# Side-chain replacements in an antibody Fv against a bacterial 8-oxo-dGTP diphosphatase

The surface covered by the binder, an antibody Fv, comprised a glutamate-rich helix and the adjoining strands and loops of a bacterial 8-oxo-dGTP diphosphatase. All structures and binding outcomes were computed from modelled interfaces, not measured.

Target sequence: MSENRLDFIPLLRSDTLQVVACVIERDGEFLITKRLKTSHLGHCWEFPGGKLEAGESLATCAIRECREEIAVEVKPLRLLQEVFHAYPEKNVQLYFVLCELVSGTPQAVECADWRWVQPAQLSHYEFPEADKGIIESLRRTL

Starting design: VH: EVQLVESGGGLVQPGGSLRLSCAASGFDISSYSLHWVRKAPGKGLEWVARIRSSKDVRRYADSVKGRFTISADTSKNTAYLQMNSLRAEDTAVYYCSRYDYTENYVKEYWGQGTLVTVSS VL: DIQMTQSPSSLSASVGDRVTITCRASQDIGNFLAWYQEKPGKAPKLLIYSADNLQSGVPSRFSGSRSGTDFTLTISSLQPEDFATYYCQQQYGKIYTFGQGTKVEIK

Co-folded model of the target and the binder:
């Protein structure tokens, strides 16, 4: 059931960005990345990902972004969470996609740093507000 | 329809400069990696450079590092390769390319190439 | 930098022959290896991605395999249109690298 949502192709609209965030799991740990450009927060972490393009499914975007940003090949498994944010000029629709690591050791290709983190240790890292829901969910290991 | 069109090639003396353009249509270049690949006469393929504007990423082969600069103008949907301190071994057809891995295949796009000749 | 050692540099073969081309990576690159076909005056054409996946529209006589850092392109029954130069390319990390190429010529 949830697996069929990975073939979902969001309709692109001028007022809403569609973004995939990849929750990559290996041996009970999750991969997080640090932004390439330093924010004023200085230590903000995130999940690998990026903007969907026209005709791109959630699965395709996840595969493309993981390869481009951190040089890993993933198998998208299911959609974990959707988060919507309304901003003055543009809305953002986030899709958190659970992915299995298939191949590759992470490389900081398009990020400043990366970590494999156990669920309990996710609270040690600072994430954007939009990621709070998924972080809490992953720490509970539902 | 996705298209990539290279331009700016020509004849130049060693030590000179050229700027190549890769005009993209059918997609927003800011979100995708664009690559420059060259094929020298009688030699193999060589990957030259890569840019992904949305991530502020630029990467270069060692053979061109310090001499070539890759850039993009997202308002014109065009990537550029500024080539300085040109050498005879830089003579090649330069291709702009984009490819995207999907679950079941690769979406692969190439331009037609533009010839750069570095000759004294 | 990751070096790709491709062999042979050239070979002669007849239509119908089985052709094998190899690349060795200087370090572990996972499955981040592509095989390209190049013909004079044309852009390179992707044949195999992620070491062993056949690209859409490429004939099934082409296949790829991996054993550790060794990668192989196989053409099971060579056809007239397959006389070309073949390259492996590692796509791991920040810097991509082609092998030196293998020219497949008519015997």

Numbering was sequential along each chain and followed no antibody scheme. Each mutant was built on and compared with the working design, the best one up to that point.

## 1. Heavy-chain S33→D and light-chain Y92→G

Heavy-chain S33 hydrogen-bonded to target E68, while light-chain Y92 lay against target A71 and Q107 and hydrogen-bonded to Q107 and the T105 backbone. Introduced together, S33→D and Y92→G gave a severely compromised predicted affinity. No reliable binding mode emerged. Placing a carboxylate near E68 and deleting the aromatic ring were both plausible causes.

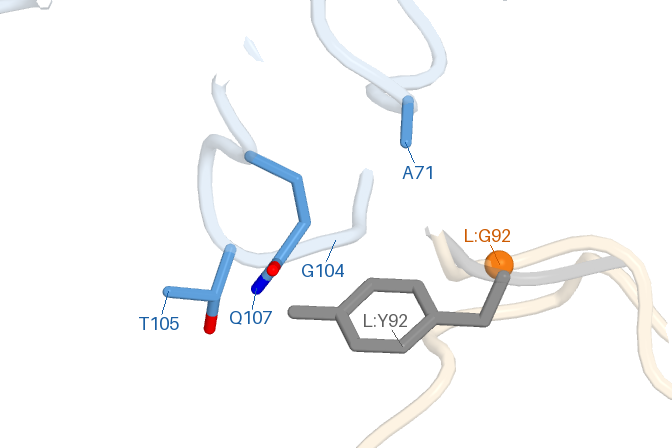
Light-chain Y92→G near target A71, T105 and Q107, with the old side chain gray, the new one orange and target residues blue. Here and below, any dashes link polar atoms that lie close in one sampled model; the text goes by what most predictions agree on, which may be fewer bonds.

## 2. Heavy-chain D28→S and R52→K

In the heavy chain, D28 formed a salt bridge with target K51, and R52 with target E65 and E110. The two replacements likely favored complex formation, and both entered the working design. S28 only grazed target E53, but K52 added a bridge to E68 as heavy-chain R50 lost its own. The slimmer lysine may have fitted better among the carboxylates.

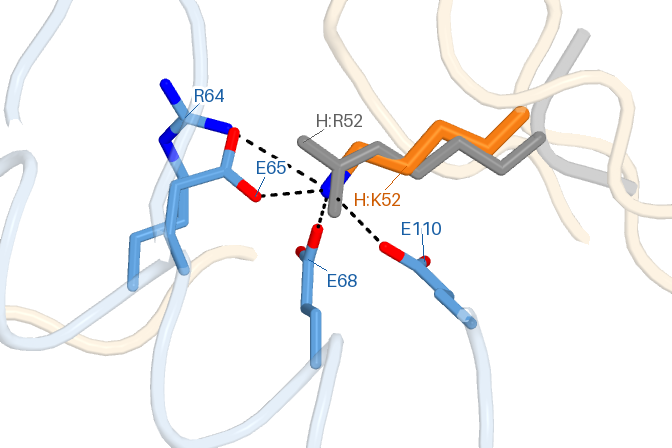
Heavy-chain R52→K with target R64, E65, E68 and E110.

## 3. Heavy-chain S31→T, S33→A and S53→E

Heavy-chain S31 hydrogen-bonded to target E53 and, through its backbone, R64. S33 now only brushed target E68 and E110, and S53 had no stable partner. Given all three replacements, the binder was expected to bind better, and they were retained. T31 preserved the serine's contacts, while A33 and the binder's E53 touched little or nothing. The heavy-chain S28 backbone gained a hydrogen bond to target E53, but no contact clearly explained the improvement.

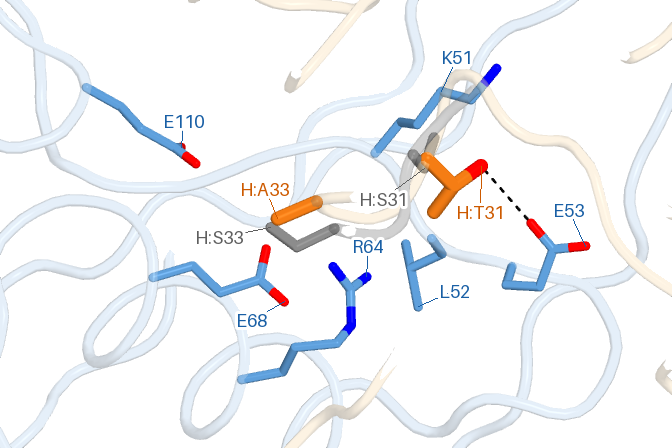
Heavy-chain S31→T and S33→A near target E53, R64 and E68.

## 4. Heavy-chain S28→N and E103→P

The heavy-chain S28 backbone bonded to target E53, and E103, in CDR-H3, rested on target I63. Next to the working design, this mutant was predicted to bind far worse. Both contacts survived, leaving the loss unexplained, although proline may have strained the loop.

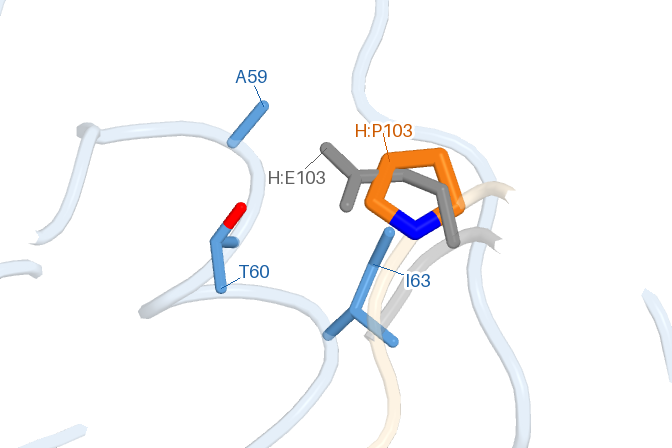
Heavy-chain E103→P beside target A59, T60 and I63.

## 5. Light-chain F32→W and Y92→W

Light-chain F32 covered target R67, A71, V72 and G104, and Y92 bonded to target T105 and Q107. In the computational screen, the two tryptophans were predicted to weaken binding. W32 gained contact with E73 and a bond to the A71 backbone, whereas W92 lost both hydrogen bonds. Extra aromatic surface apparently did not compensate for the tyrosine hydroxyl.

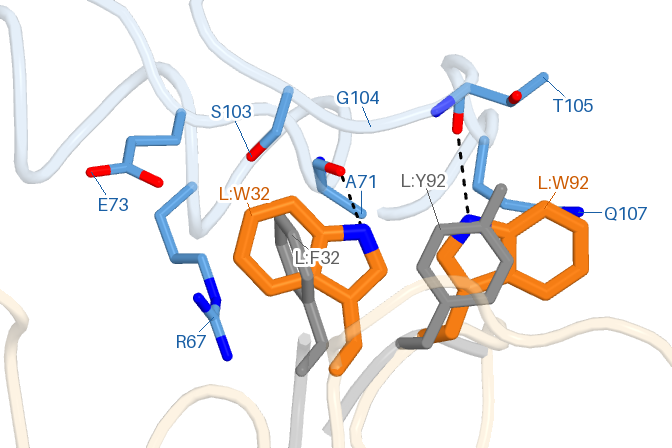
Light-chain F32→W and Y92→W near target R67, A71, T105 and Q107.

## 6. Heavy-chain T31→N and T102→L

Heavy-chain T31 engaged target E53 and R64, and T102 sat against target T60. With both replacements, modelled affinity fell sharply. N31 kept its bonds and reached target K51, but L102 scarcely met T60. Heavy-chain S30 lost its bond to K51, and K55 its bridge to target E110, suggesting a disturbance spread across the loops.

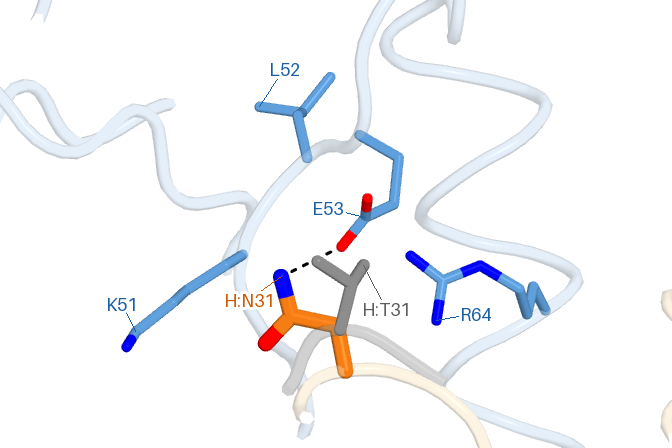
Heavy-chain T31→N with target K51, E53 and R64.

## 7. Heavy-chain K55→M and light-chain G93→S

Heavy-chain K55 bridged target E65, E69 and E110 and bonded to the G49 backbone, while light-chain G93 skimmed target V109. The replacements likely disfavored complex formation strongly. The complex could not be modelled with confidence. Methionine lacks the charge to pair with this acidic cluster, a probable cause, though S93 may have contributed.

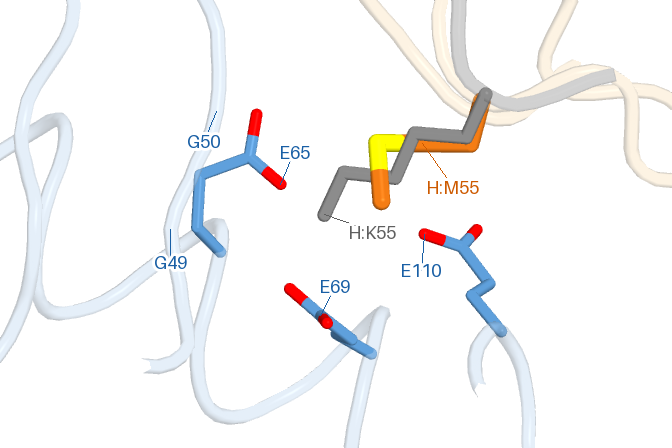
Heavy-chain K55→M among target G49, E65, E69 and E110.

## 8. Heavy-chain S30→G, K52→R and E103→V

In the heavy chain, S30 bonded to target K51, K52 bridged target E65, E68 and E110, and E103 touched target I63. Given these replacements, the binder was expected to bind worse. V103 additionally reached target A59, but G30 lost K51, R52 no longer bridged E68, and heavy-chain K55 lost its E110 bridge. The polar losses seemingly outweighed the added packing.

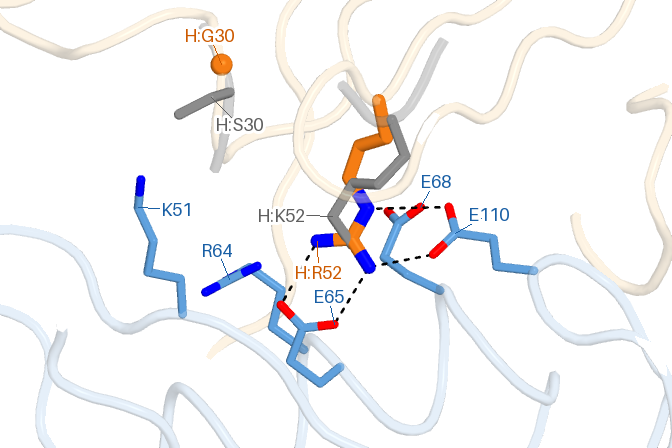
Heavy-chain K52→R and S30→G near target K51, E65, E68 and E110.

## 9. Heavy-chain T31→R and R59→F

Heavy-chain T31 bonded to target E53, and R59 to the backbone of target V109. Relative to the working design, the mutant bound worse in the prediction. R31 formed a salt bridge with E53 and bonded to the target L52 backbone, but F59 merely leaned on V109, and heavy-chain S30 lost K51. The two forfeited hydrogen bonds may have cost more than arginine supplied.

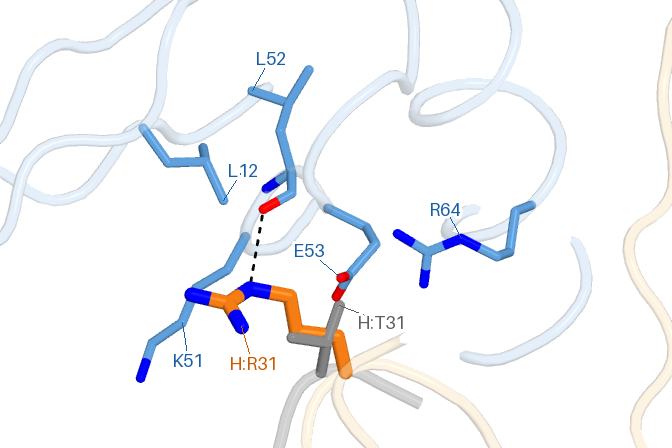
Heavy-chain T31→R with target K51, L52, E53 and R64.

## 10. Heavy-chain E103→T and light-chain G93→R

Heavy-chain E103 lay against target I63, and light-chain G93 was in marginal contact with target V109. The screen predicted that these replacements would greatly weaken binding. No dependable arrangement was found, so contacts offered no explanation. Both mutants lacking G93 had now behaved this way, hinting that CDR-L3 needed glycine's flexibility.

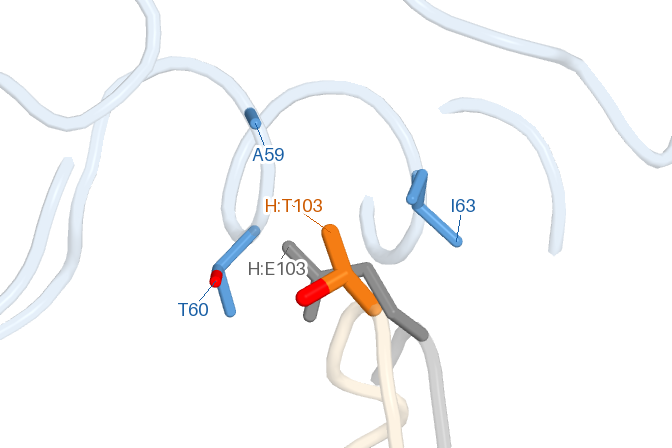
Heavy-chain E103→T beside target A59, T60 and I63.

## 11. Heavy-chain S30→Q, V57→F and T102→G

Heavy-chain S30, V57 and T102 contacted target K51, E110 and T60, respectively. Introduced together, the replacements left predicted affinity badly compromised. F57 spread onto target L36 and V109, but Q30 and G102 made only glancing contacts. Heavy-chain K55 lost its bridges to target E65 and E110, perhaps displaced by the nearby ring.

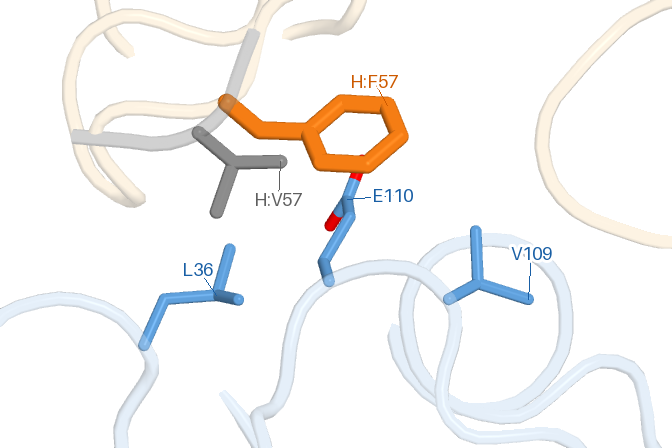
Heavy-chain V57→F against target L36, V109 and E110.

## 12. Heavy-chain K52→R and light-chain N31→K

Heavy-chain K52 bridged target E65, E68 and E110, while light-chain N31 grazed target E73 and S103. This pair likely disfavored complex formation. The light-chain lysine found no lasting partner. As in mutant 8, R52 lacked the E68 bridge and heavy-chain K55 lost its E110 bridge, suggesting that the bulkier guanidinium group unsettled the shared acidic site.

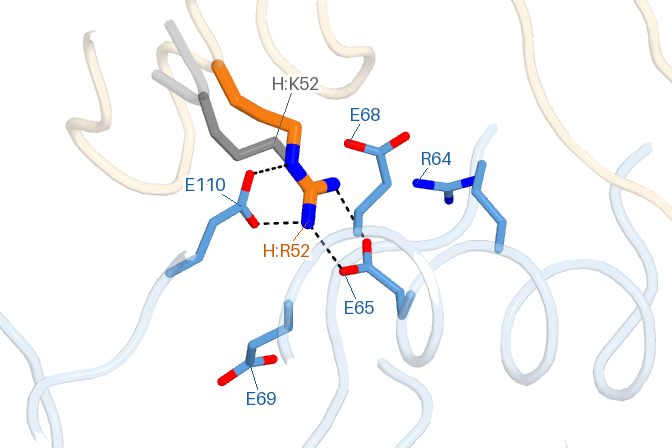
Heavy-chain K52→R with target E65, E68, E69 and E110.

## 13. Light-chain S50→N, Y92→L and G93→D

In the light chain, S50 bonded to target R67, Y92 bonded to target T105 and Q107, and G93 brushed target V109. Given these replacements, the binder was expected to bind much worse. N50 kept its bond, but L92 hardly reached the target and D93 had no steady partner. Heavy-chain K55 also lost its bridges to target E65 and E110, so altering CDR-L3 may have shifted the whole Fv.

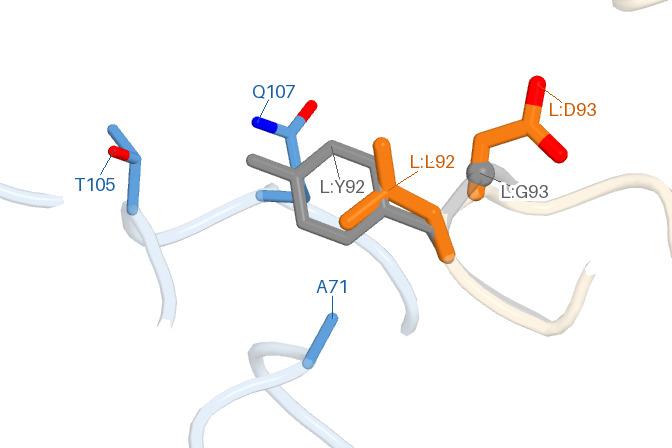
Light-chain Y92→L and G93→D near target A71, T105 and Q107.

## 14. Light-chain G30→S and Q55→A

Neither light-chain G30 nor Q55 had a persistent target contact. Compared with the working design, the mutant was predicted to bind better, and both replacements were carried forward. S30 bonded to the backbone of target G104, while A55 remained out of contact. Heavy-chain A33 also engaged target E68, and S54 met target K51. The added hydroxyl plausibly anchored CDR-L1, although its effect was not isolated.

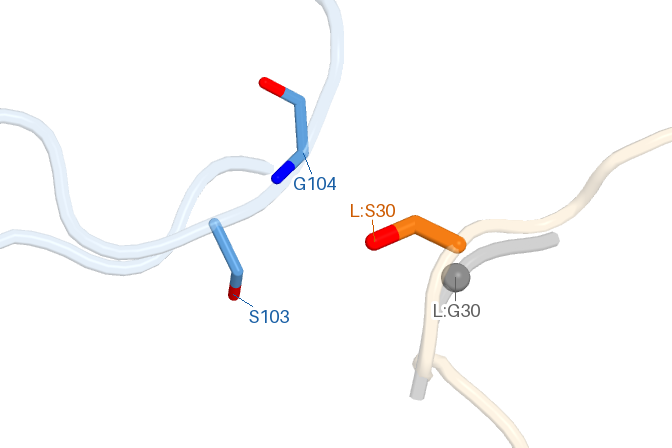
Light-chain G30→S beside target S103 and G104.

## 15. Heavy-chain K52→N and light-chain S50→D

Heavy-chain K52 bridged target E65, E68 and E110, and light-chain S50 bonded to target R67. In the screen, these replacements were predicted to weaken binding markedly. N52 contacted only E110, while D50 bridged R67 but approached the like-charged target E73. Leaving the acidic cluster short of a cation probably accounted for much of the loss.

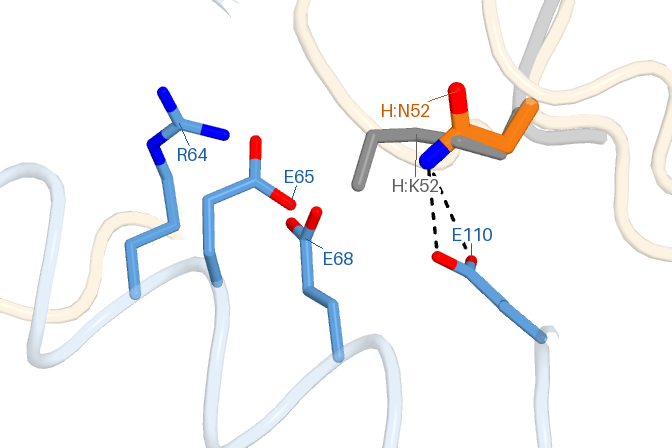
Heavy-chain K52→N with target R64, E65, E68 and E110.

## 16. Heavy-chain K55→R and light-chain S30→V

Heavy-chain K55 bridged target E65, E69 and E110, and light-chain S30 bonded to the target G104 backbone. With both replacements, computed affinity was reduced. R55 exchanged E65 for target E46 and came near the positively charged target R35, while V30 touched G104 without a hydrogen bond. Either the repulsion or the missing hydroxyl could have been responsible.

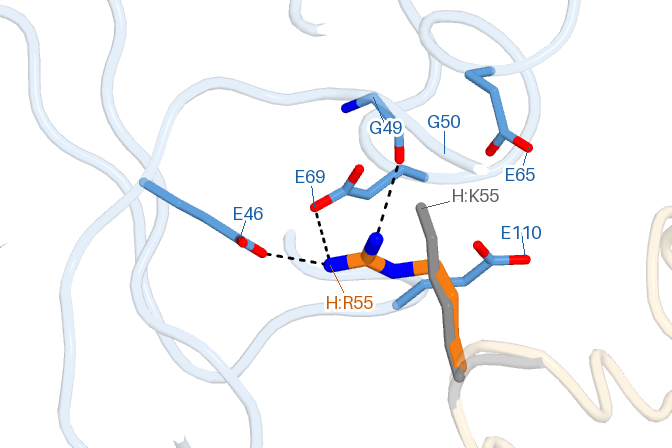
Heavy-chain K55→R among target E46, E65, E69 and E110.

## What the predictions favored

Mutant 14 was the best design overall, with a confidently modelled interface and far better predicted binding than the starting Fv. It carried heavy-chain D28→S, S31→T, S33→A, R52→K and S53→E, and light-chain G30→S and Q55→A.

Final design: VH: EVQLVESGGGLVQPGGSLRLSCAASGFSISTYALHWVRKAPGKGLEWVARIKESKDVRRYADSVKGRFTISADTSKNTAYLQMNSLRAEDTAVYYCSRYDYTENYVKEYWGQGTLVTVSS VL: DIQMTQSPSSLSASVGDRVTITCRASQDISNFLAWYQEKPGKAPKLLIYSADNLASGVPSRFSGSRSGTDFTLTISSLQPEDFATYYCQQQYGKIYTFGQGTKVEIK

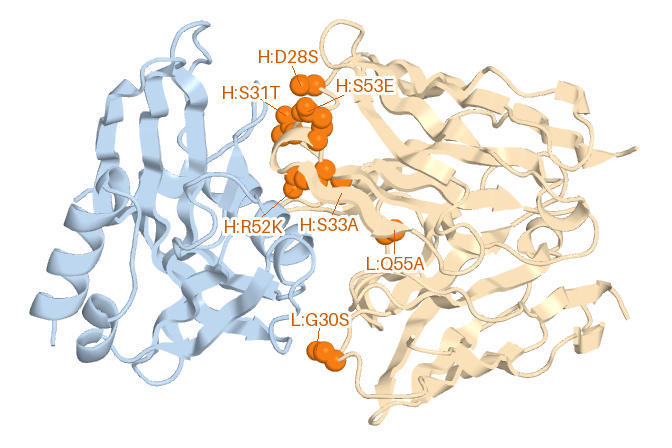
The final complex, with the target pale blue, the binder pale orange and side chains differing from the start as orange spheres.

No replacement was tested alone, so individual preferences remained inferences. The predictions favored lysines at heavy-chain 52 and 55, paired with target E65, E68, E69 and E110, over arginine or neutral residues. Small hydroxyl-bearing residues suited heavy-chain 30, 31 and 102, facing target K51, E53 and T60, and light-chain 30 and 50, facing target G104 and R67. Light-chain F32 supplied aromatic packing around target A71, and Y92 combined a ring with hydrogen bonding at the target's T105–Q107 loop.

The predictions argued against replacing light-chain Y92 or G93, or heavy-chain E103, although the contacts did not explain the latter two. They also discouraged carboxylates near the target's glutamates and larger hydrophobic side chains gained at the expense of hydrogen bonds or salt bridges.